Client: A lysine on one strand of my target, a cupin domain-containing protein from Actinomycetes, lies where the heavy and light chains of my antibody Fv both reach it. What does a site like this want?

Target: MTVTPIDLFSCSLHLHRGGEIQAGPRALDPERDGWRLTAFHAKTDADVHADHWEVHPEAEEVVSCLIGMIRLYLRPEEPGQREEEIRLTAGTAAIVPRGRWHRLELDTPSNVLAVTLPRGSRLEKRTVSRPRGPVPGRAGPGR

Starting Fv: VH: QVQLVQSGAEVKKPGASVKVSCKAFGNGLEFINIHWVRQAPGQGLEWVGWISLDSGETNYAQKFQGRVTMTRDTSISTAYMELSRLRSDDTAVYYCARQIASDPDLDIWGQGTMVTVSS VL: DIQMTQSPSSVSASVGDRVTIACRASESIDDNLNWYQQRPGKAPQLLIYAADHLESGVPSRFSGSGSGTDFTLTINSLQPEDFATYYCQQLNDDSSTFGGGTKLEIK

Folding the sequences together gives this model.
Amino acid sequence: MTVTPIDLFSCSLHLHRGGEIQAGPRALDPERDGWRLTAFHAKTDADVHADHWEVHPEAEEVVSCLIGMIRLYLRPEEPGQREEEIRLTAGTAAIVPRGRWHRLELDTPSNVLAVTLPRGSRLEKRTVSRPRGPVPGRAGPGR
Amino acid sequence: QVQLVQSGAEVKKPGASVKVSCKAFGNGLEFINIHWVRQAPGQGLEWVGWISLDSGETNYAQKFQGRVTMTRDTSISTAYMELSRLRSDDTAVYYCARQIASDPDLDIWGQGTMVTVSS
Amino acid sequence: DIQMTQSPSSVSASVGDRVTIACRASESIDDNLNWYQQRPGKAPQLLIYAADHLESGVPSRFSGSGSGTDFTLTINSLQPEDFATYYCQQLNDDSSTFGGGTKLEIK
Repeated sequence: MTVTPIDLFSCSLHLHRGGEIQAGPRALDPERDGWRLTAFHAKTDADVHADHWEVHPEAEEVVSCLIGMIRLYLRPEEPGQREEEIRLTAGTAAIVPRGRWHRLELDTPSNVLAVTLPRGSRLEKRTVSRPRGPVPGRAGPGR
Repeated sequence: QVQLVQSGAEVKKPGASVKVSCKAFGNGLEFINIHWVRQAPGQGLEWVGWISLDSGETNYAQKFQGRVTMTRDTSISTAYMELSRLRSDDTAVYYCARQIASDPDLDIWGQGTMVTVSS
Repeated sequence: DIQMTQSPSSVSASVGDRVTIACRASESIDDNLNWYQQRPGKAPQLLIYAADHLESGVPSRFSGSGSGTDFTLTINSLQPEDFATYYCQQLNDDSSTFGGGTKLEIK
């Protein structure tokens, strides 16, 4: 029986309920019950979709910084509140609450690892001067 | 940095079918719709339809209903557009373009695939 | 289907000029209108989304305005690289329609 190395920067790991782990492509899989472990090297803010808010409605998410430094922003839930910034240095992580809109920016090139339940997740383009809020209609996987 | 890379040019006879591919490369390619837009020589842009790379859901322009089929292979992050019963006025460059789901726009475009239909 | 009407179909202008291109939708599309630039032999490039938001990396001499049915793309102080064809596009949840295009030619 041979254990073969997996290149984490080229694929995602799918964590199944029965305890099976499968390397798969980074594109979304519409399967409802799979946690995903995704790692990537981010060189610029575009590599982390810094101009988009994202949300995972069905579970909490782990966002970690393995090398470098990233900033995690949580979108205000009430009018008049400010974005909350959480700075992640190498070796630190945050647990993003279920249903919280969030985004990432880089301080420096970083290796990022996320553990996500992607069902129902959505992205929303960030507006500079007036947030539009969640976009009605089609959003995220499975819409 | 996301890139869309399309398959090469095709020359077809009337009545045949063509299948064009569009492969997405880059980090964070979740939540993507792929649109297909064609442009006949000297003409404007014409929307053909879209497919969700996530769900495989499609929507086609009425003009192409019954002749176009869009599919995807999530294992290689690739979308396909197949157009059947080709005729000479299907000669065009066929582009694929990315829409991040819920975004209002098509921010990244493939290089285009020339499809020539001639007798 | 929503019809998108662009005018003019072509315009001649000189470097340094201000040019305005119009786009009209057959029914209200709120601010769901995009503008694209296409240089000869190249794929289109996004300039403006949601009627008036500049895409990252697009020069500030480009601006968009309008809502509902009437929209405008303005280019202030034309540069040599701006001579191209410009398309408006409505894009909703189900479908999309492009305008007929406006070719901007050097005078």

Consultant: That is Lys125. At the start it forms salt bridges with H:Asp105 and L:Glu55, while the neighbouring His52 and Leu123 meet CDR-H3. H: and L: mark the binder's heavy and light chains, unprefixed residues belong to the target, and numbering runs sequentially along each chain. Every structure and change in binding here is a computed prediction, not a measurement.

Client: What does H:Asn27→Arg + H:Asp103→His do, in CDR-H1 and CDR-H3?

Consultant: It is predicted to destabilize the complex greatly. H:Asn27 lies against Phe40 and hydrogen-bonds to the His41 backbone, while H:Asp103 hydrogen-bonds to His52 and rests against Lys125. The variant has no reliable placement. Removing an acid beside a lysine may hurt, but the mutations' effects cannot be separated.

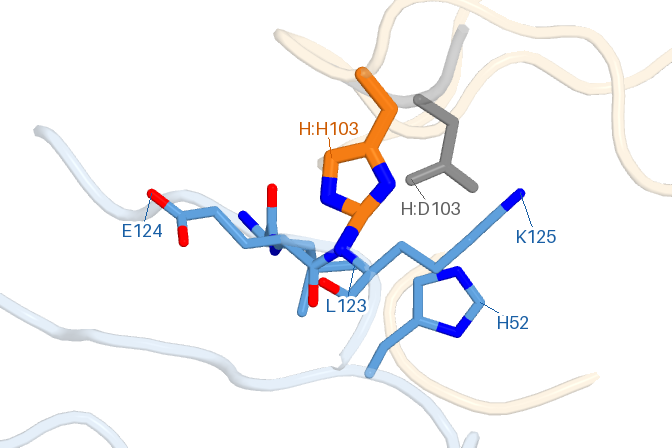
H:Asp103→His near His52 and Lys125, with the old side chain gray, the new one orange and target residues blue. Dashes in these pictures mark polar contacts in a single prediction; the text goes by what most predictions agree on, which may be fewer bonds.

Client: And L:Asp31→Trp, in CDR-L1?

Consultant: Predicted affinity is about the same. A salt bridge with Arg132 gives way to packing along Arg130, Pro131 and Arg132, and H:Asp54 gains a hydrogen bond to the Leu28 backbone. The new contacts may simply offset the lost charge pair. The starting design remains the incumbent, the best so far and the basis for each new variant.

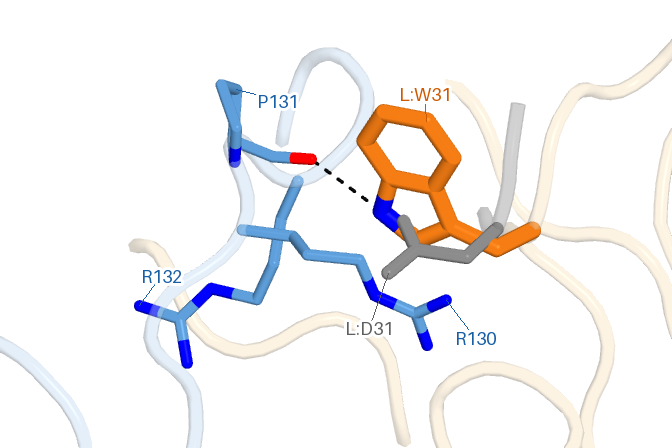
L:Asp31→Trp beside Arg130, Pro131 and Arg132.

Client: How does H:Ile100→Thr fare in CDR-H3?

Consultant: It is expected to be a far weaker binder. The isoleucine nestles against His52 and Leu123, and with threonine no dependable pose emerges. A smaller, more polar side chain probably covers that ring and leucine poorly.

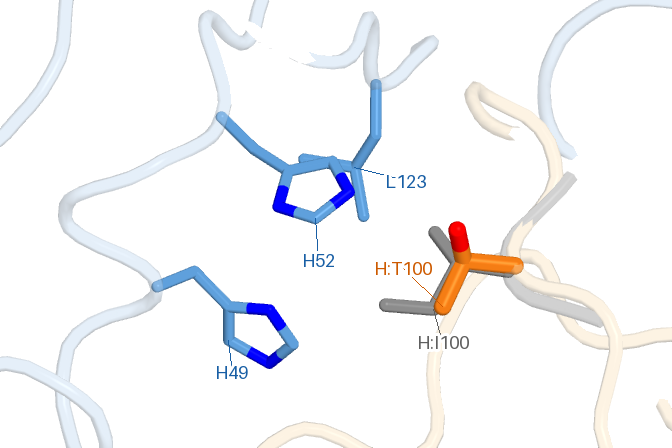
H:Ile100→Thr laid onto the incumbent's pose, with His49, His52 and Leu123.

Client: What about H:Asp54→Ile, in CDR-H2?

Consultant: Predicted affinity is essentially unchanged, so the incumbent stays. The aspartate touches Pro141, whereas isoleucine touches Asp29. Swapping a charge for a hydrocarbon to so little effect suggests a tolerant position.

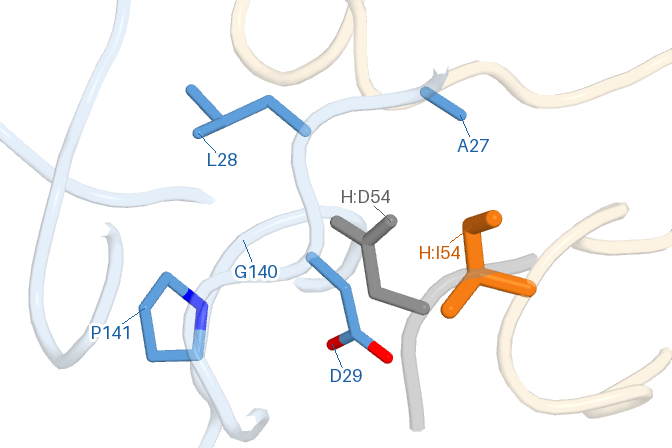
H:Asp54→Ile with Leu28, Asp29 and Pro141.

Client: And H:Asn27→Asp, in CDR-H1?

Consultant: This is expected to reduce affinity. Aspartate has nearly the shape of the asparagine that meets Phe40 and the His41 backbone, yet the complex becomes uncertain. It adds a charge and cannot donate the amide's hydrogen bond, so I infer that a neutral donor suits this spot.

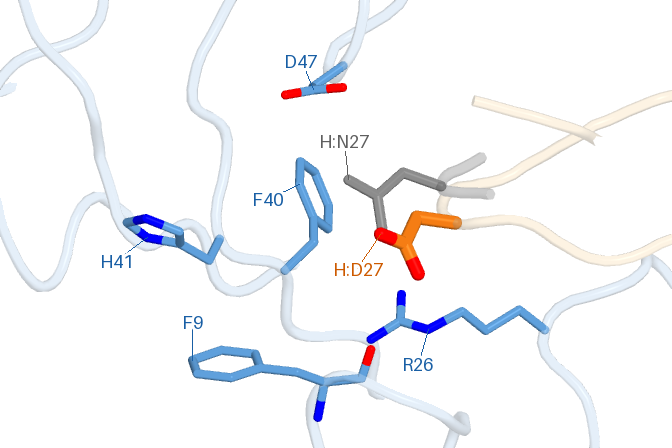
H:Asn27→Asp near Phe40, His41 and Asp47.

Client: What happens with H:Ala101→Asp, in CDR-H3?

Consultant: It is predicted to stabilize the complex, and becomes the incumbent. Alanine only grazes Leu123 and Gly140. In a shifted pose, aspartate fits against Arg122 and Leu123 and hydrogen-bonds to the Leu123 backbone. A short acceptor seems well matched to an available strand backbone beside a positive residue.

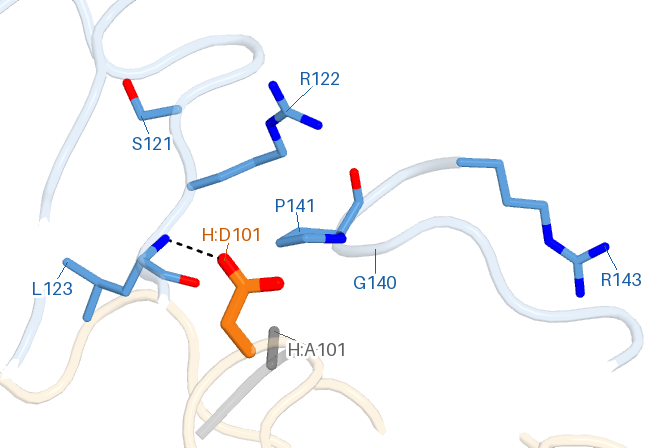
H:Ala101→Asp alongside Ser121, Arg122 and Leu123.

Client: And H:Ile100→Arg, next door?

Consultant: Predicted affinity is much lower. Isoleucine's packing against His52 and Leu123 is replaced by no trustworthy arrangement. Arginine is long and brings positive charge near Lys125. Taken with threonine, it suggests that this position needs a compact hydrophobic side chain.

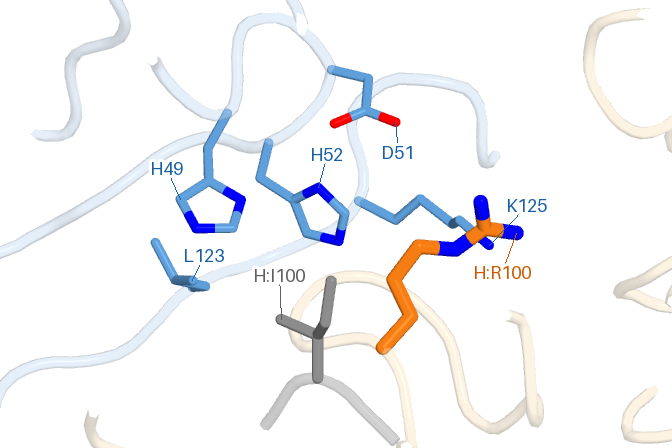
H:Ile100→Arg laid onto the incumbent's pose, with His52, Leu123 and Lys125.

Client: What does L:Asp93→Thr do in CDR-L3?

Consultant: It is expected to enhance affinity, and is carried forward. The aspartate has no consistent partner in the incumbent, and threonine merely brushes Gly133 and Pro134, which explains little. The pose moves, however. H:Ser102 gains a hydrogen bond to Arg122, and H:Asn27 bonds to the Asp47 backbone and takes over from H:Gly28 in bonding to His49 through its own backbone. The benefit may be indirect.

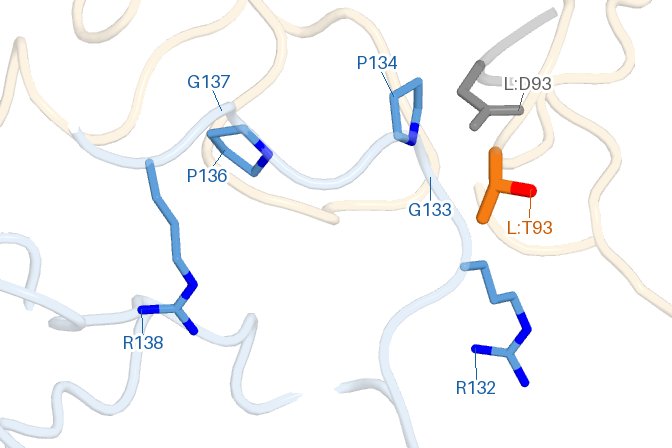
L:Asp93→Thr near Gly133, Pro134 and Arg138.

Client: How about H:Asp101→Glu, back in CDR-H3?

Consultant: That is predicted to destabilize the complex severely. In the incumbent, the aspartate now makes a salt bridge with Arg122 as well as its bond to the Leu123 backbone. Glutamate pairs with Arg138 instead, the pose shifts, and H:Phe31 loses contact with Arg122. The charge is identical, so the extra methylene probably spoils the fit against the strand.

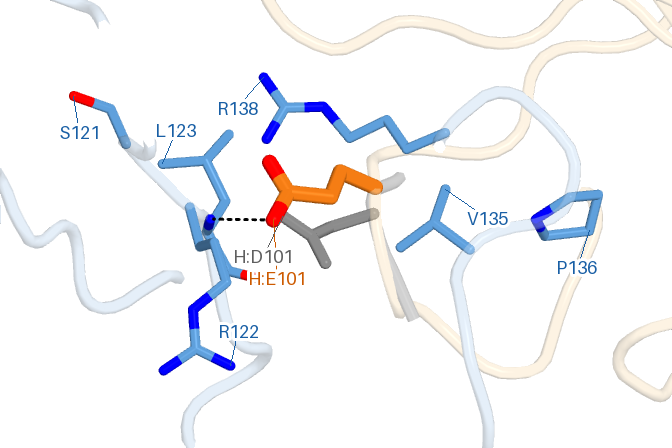
H:Asp101→Glu with Arg122, Leu123 and Arg138.

Client: And H:Asp54→Ile + H:Asp103→Gln, across CDR-H2 and CDR-H3?

Consultant: This variant is expected to be a much weaker binder. H:Asp54 touches Pro30 in the incumbent and H:Asp103 engages His52 and Lys125, but the variant cannot be placed with confidence. H:Asp54→Ile alone is neutral in the starting design, so suspicion falls on the longer, uncharged glutamine, although the background here differs.

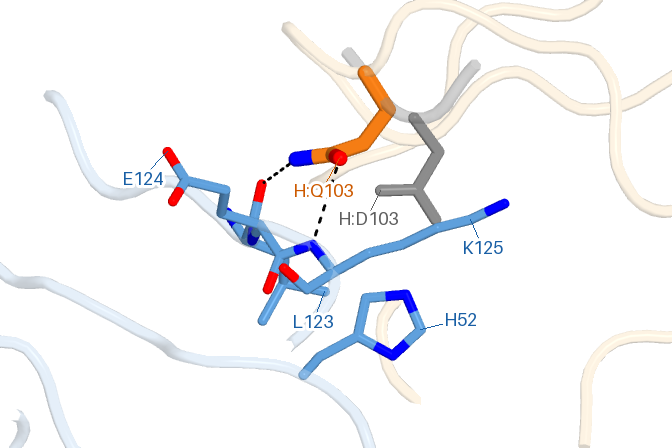
H:Asp103→Gln near His52, Glu124 and Lys125.

Client: What comes of H:Gln99→Leu, at the start of CDR-H3?

Consultant: It is expected to reduce affinity sharply. Glutamine rests against Pro134, and the leucine variant finds no convincing pose. That contact hardly explains so large a loss. Perhaps the amide helps shape the loop.

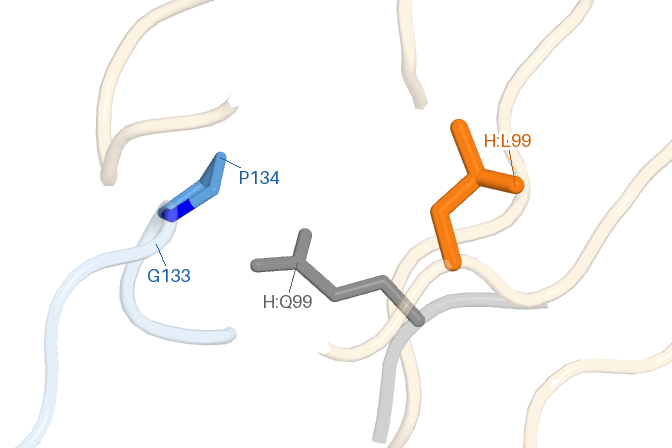
H:Gln99→Leu laid onto the incumbent's pose, with Gly133 and Pro134.

Client: And H:Glu57→Tyr, in CDR-H2?

Consultant: Predicted affinity is lower. Glutamate hydrogen-bonds to the Gly137 backbone, whereas tyrosine lies against Pro136 and Gly137 without that bond. H:Ser55 picks up a bond to the same backbone and H:Trp50 reaches Val135, but these gains apparently do not compensate.

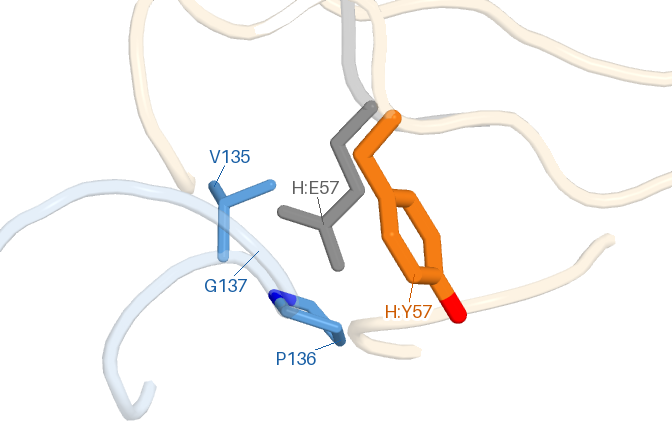
H:Glu57→Tyr beside Val135, Pro136 and Gly137.

Client: What about H:Ser52→Asp + L:Leu91→Tyr, in CDR-H2 and CDR-L3?

Consultant: The pair is predicted to destabilize the complex. H:Ser52 skims Pro136, and its replacement only skims Arg138 and Arg143. L:Leu91 sits against Pro134, while the tyrosine meets Pro136. As the pose shifts, H:Glu30 loses its salt bridge with Arg36 and H:Phe31 leaves Arg122. Those losses may be the cost, and either mutation could cause them.

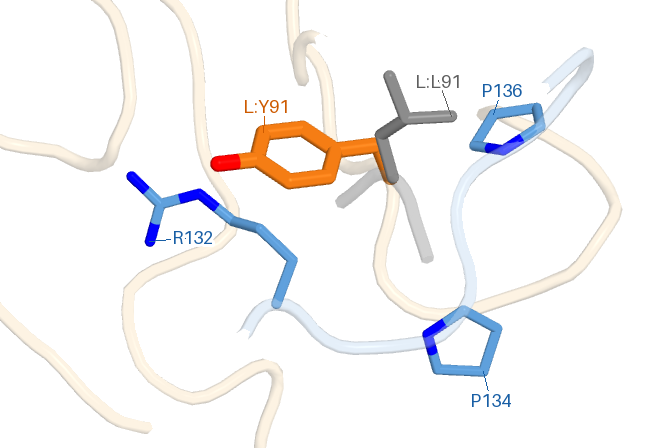
L:Leu91→Tyr with Arg132, Pro134 and Pro136.

Client: How does H:Phe31→Leu do in CDR-H1?

Consultant: It is expected to leave affinity about level, and is not kept. Leucine covers Ser121, Arg122 and Leu123 as phenylalanine does, though neighbouring polar contacts rearrange. Hydrophobic cover seems to matter more here than an aromatic ring.

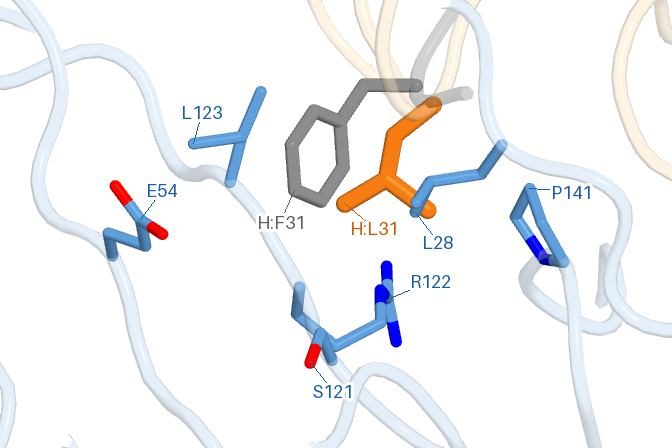
H:Phe31→Leu against Ser121, Arg122 and Leu123.

Client: And H:Phe31→Tyr + H:Asp105→Lys, in CDR-H1 and CDR-H3?

Consultant: Predicted affinity is far lower. The incumbent has H:Phe31 over Ser121 to Leu123 and H:Asp105 paired with Lys125, while the variant's position is unresolved. Pointing a lysine at a lysine is the likelier problem, but the added hydroxyl is not examined alone and may contribute.

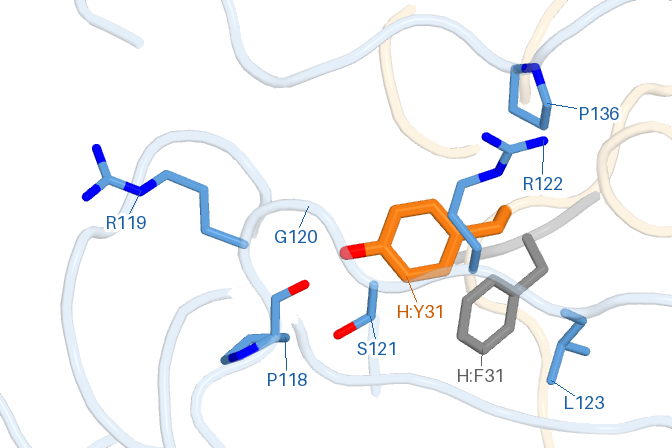
H:Phe31→Tyr laid onto the incumbent's pose, with Ser121, Arg122 and Leu123.

Client: What does H:Asp54→Ser + L:Asn92→Asp do, in CDR-H2 and CDR-L3?

Consultant: This variant is expected to be a stronger binder, and becomes the incumbent. H:Asp54 rests against Pro30, whereas serine only brushes Leu28 and Pro30. L:Asn92 grazes Gly133 and Pro134, and its replacement has no lasting contact. The pose shifts, but these contacts do not explain the gain, and neither mutation can take the credit alone.

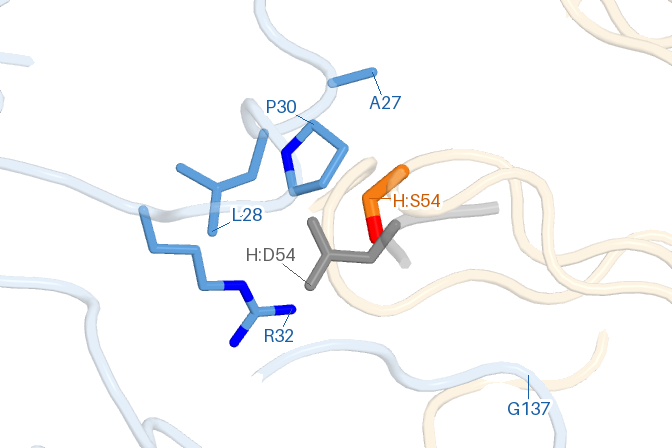
H:Asp54→Ser near Ala27, Leu28 and Pro30.

Client: Which design is best overall?

Consultant: The one carrying H:Asp54→Ser + H:Ala101→Asp + L:Asn92→Asp + L:Asp93→Thr. Its predicted affinity is far higher than the starting design's, and its interface is modelled with confidence.

Best Fv: VH: QVQLVQSGAEVKKPGASVKVSCKAFGNGLEFINIHWVRQAPGQGLEWVGWISLSSGETNYAQKFQGRVTMTRDTSISTAYMELSRLRSDDTAVYYCARQIDSDPDLDIWGQGTMVTVSS VL: DIQMTQSPSSVSASVGDRVTIACRASESIDDNLNWYQQRPGKAPQLLIYAADHLESGVPSRFSGSGSGTDFTLTINSLQPEDFATYYCQQLDTDSSTFGGGTKLEIK

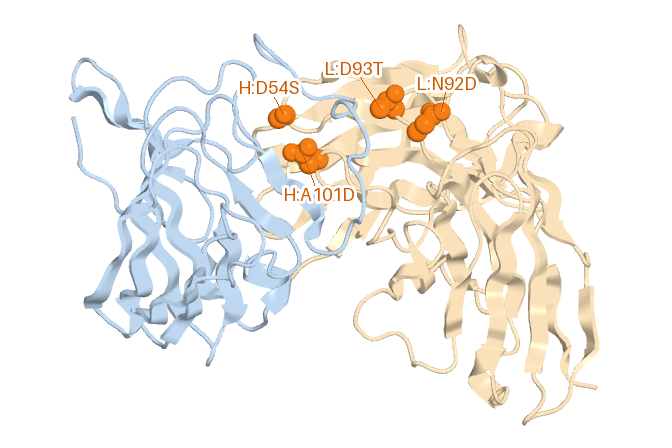
The whole complex, with the target pale blue, the binder pale orange and side chains that differ from the start as orange spheres.

Client: So what does this target want from a binder?

Consultant: The predictions favor an acidic CDR-H3 with a hydrophobic anchor, laid along the strand from Arg122 to Lys125. H:Ile100 covers His52 and Leu123, H:Asp101 pairs with Arg122 and bonds to the Leu123 backbone, and H:Asp103 bonds to His52. H:Asp105 and L:Glu55 meet the charge of Lys125, with L:Tyr49 packed alongside.

Around that core, they favor the neutral amides of H:Asn27 and H:Gln99, glutamate over tyrosine at H:57, and either phenylalanine or leucine at H:31. There is more freedom at H:54, L:31, L:92 and L:93, where the gains seen come with shifts in pose and little direct contact.

They argue against polar or charged replacements for H:Ile100 and against lengthening H:Asp101, even with its charge preserved. On the less certain evidence of paired mutations, they also disfavor neutralizing H:Asp103 or putting a positive charge opposite Lys125.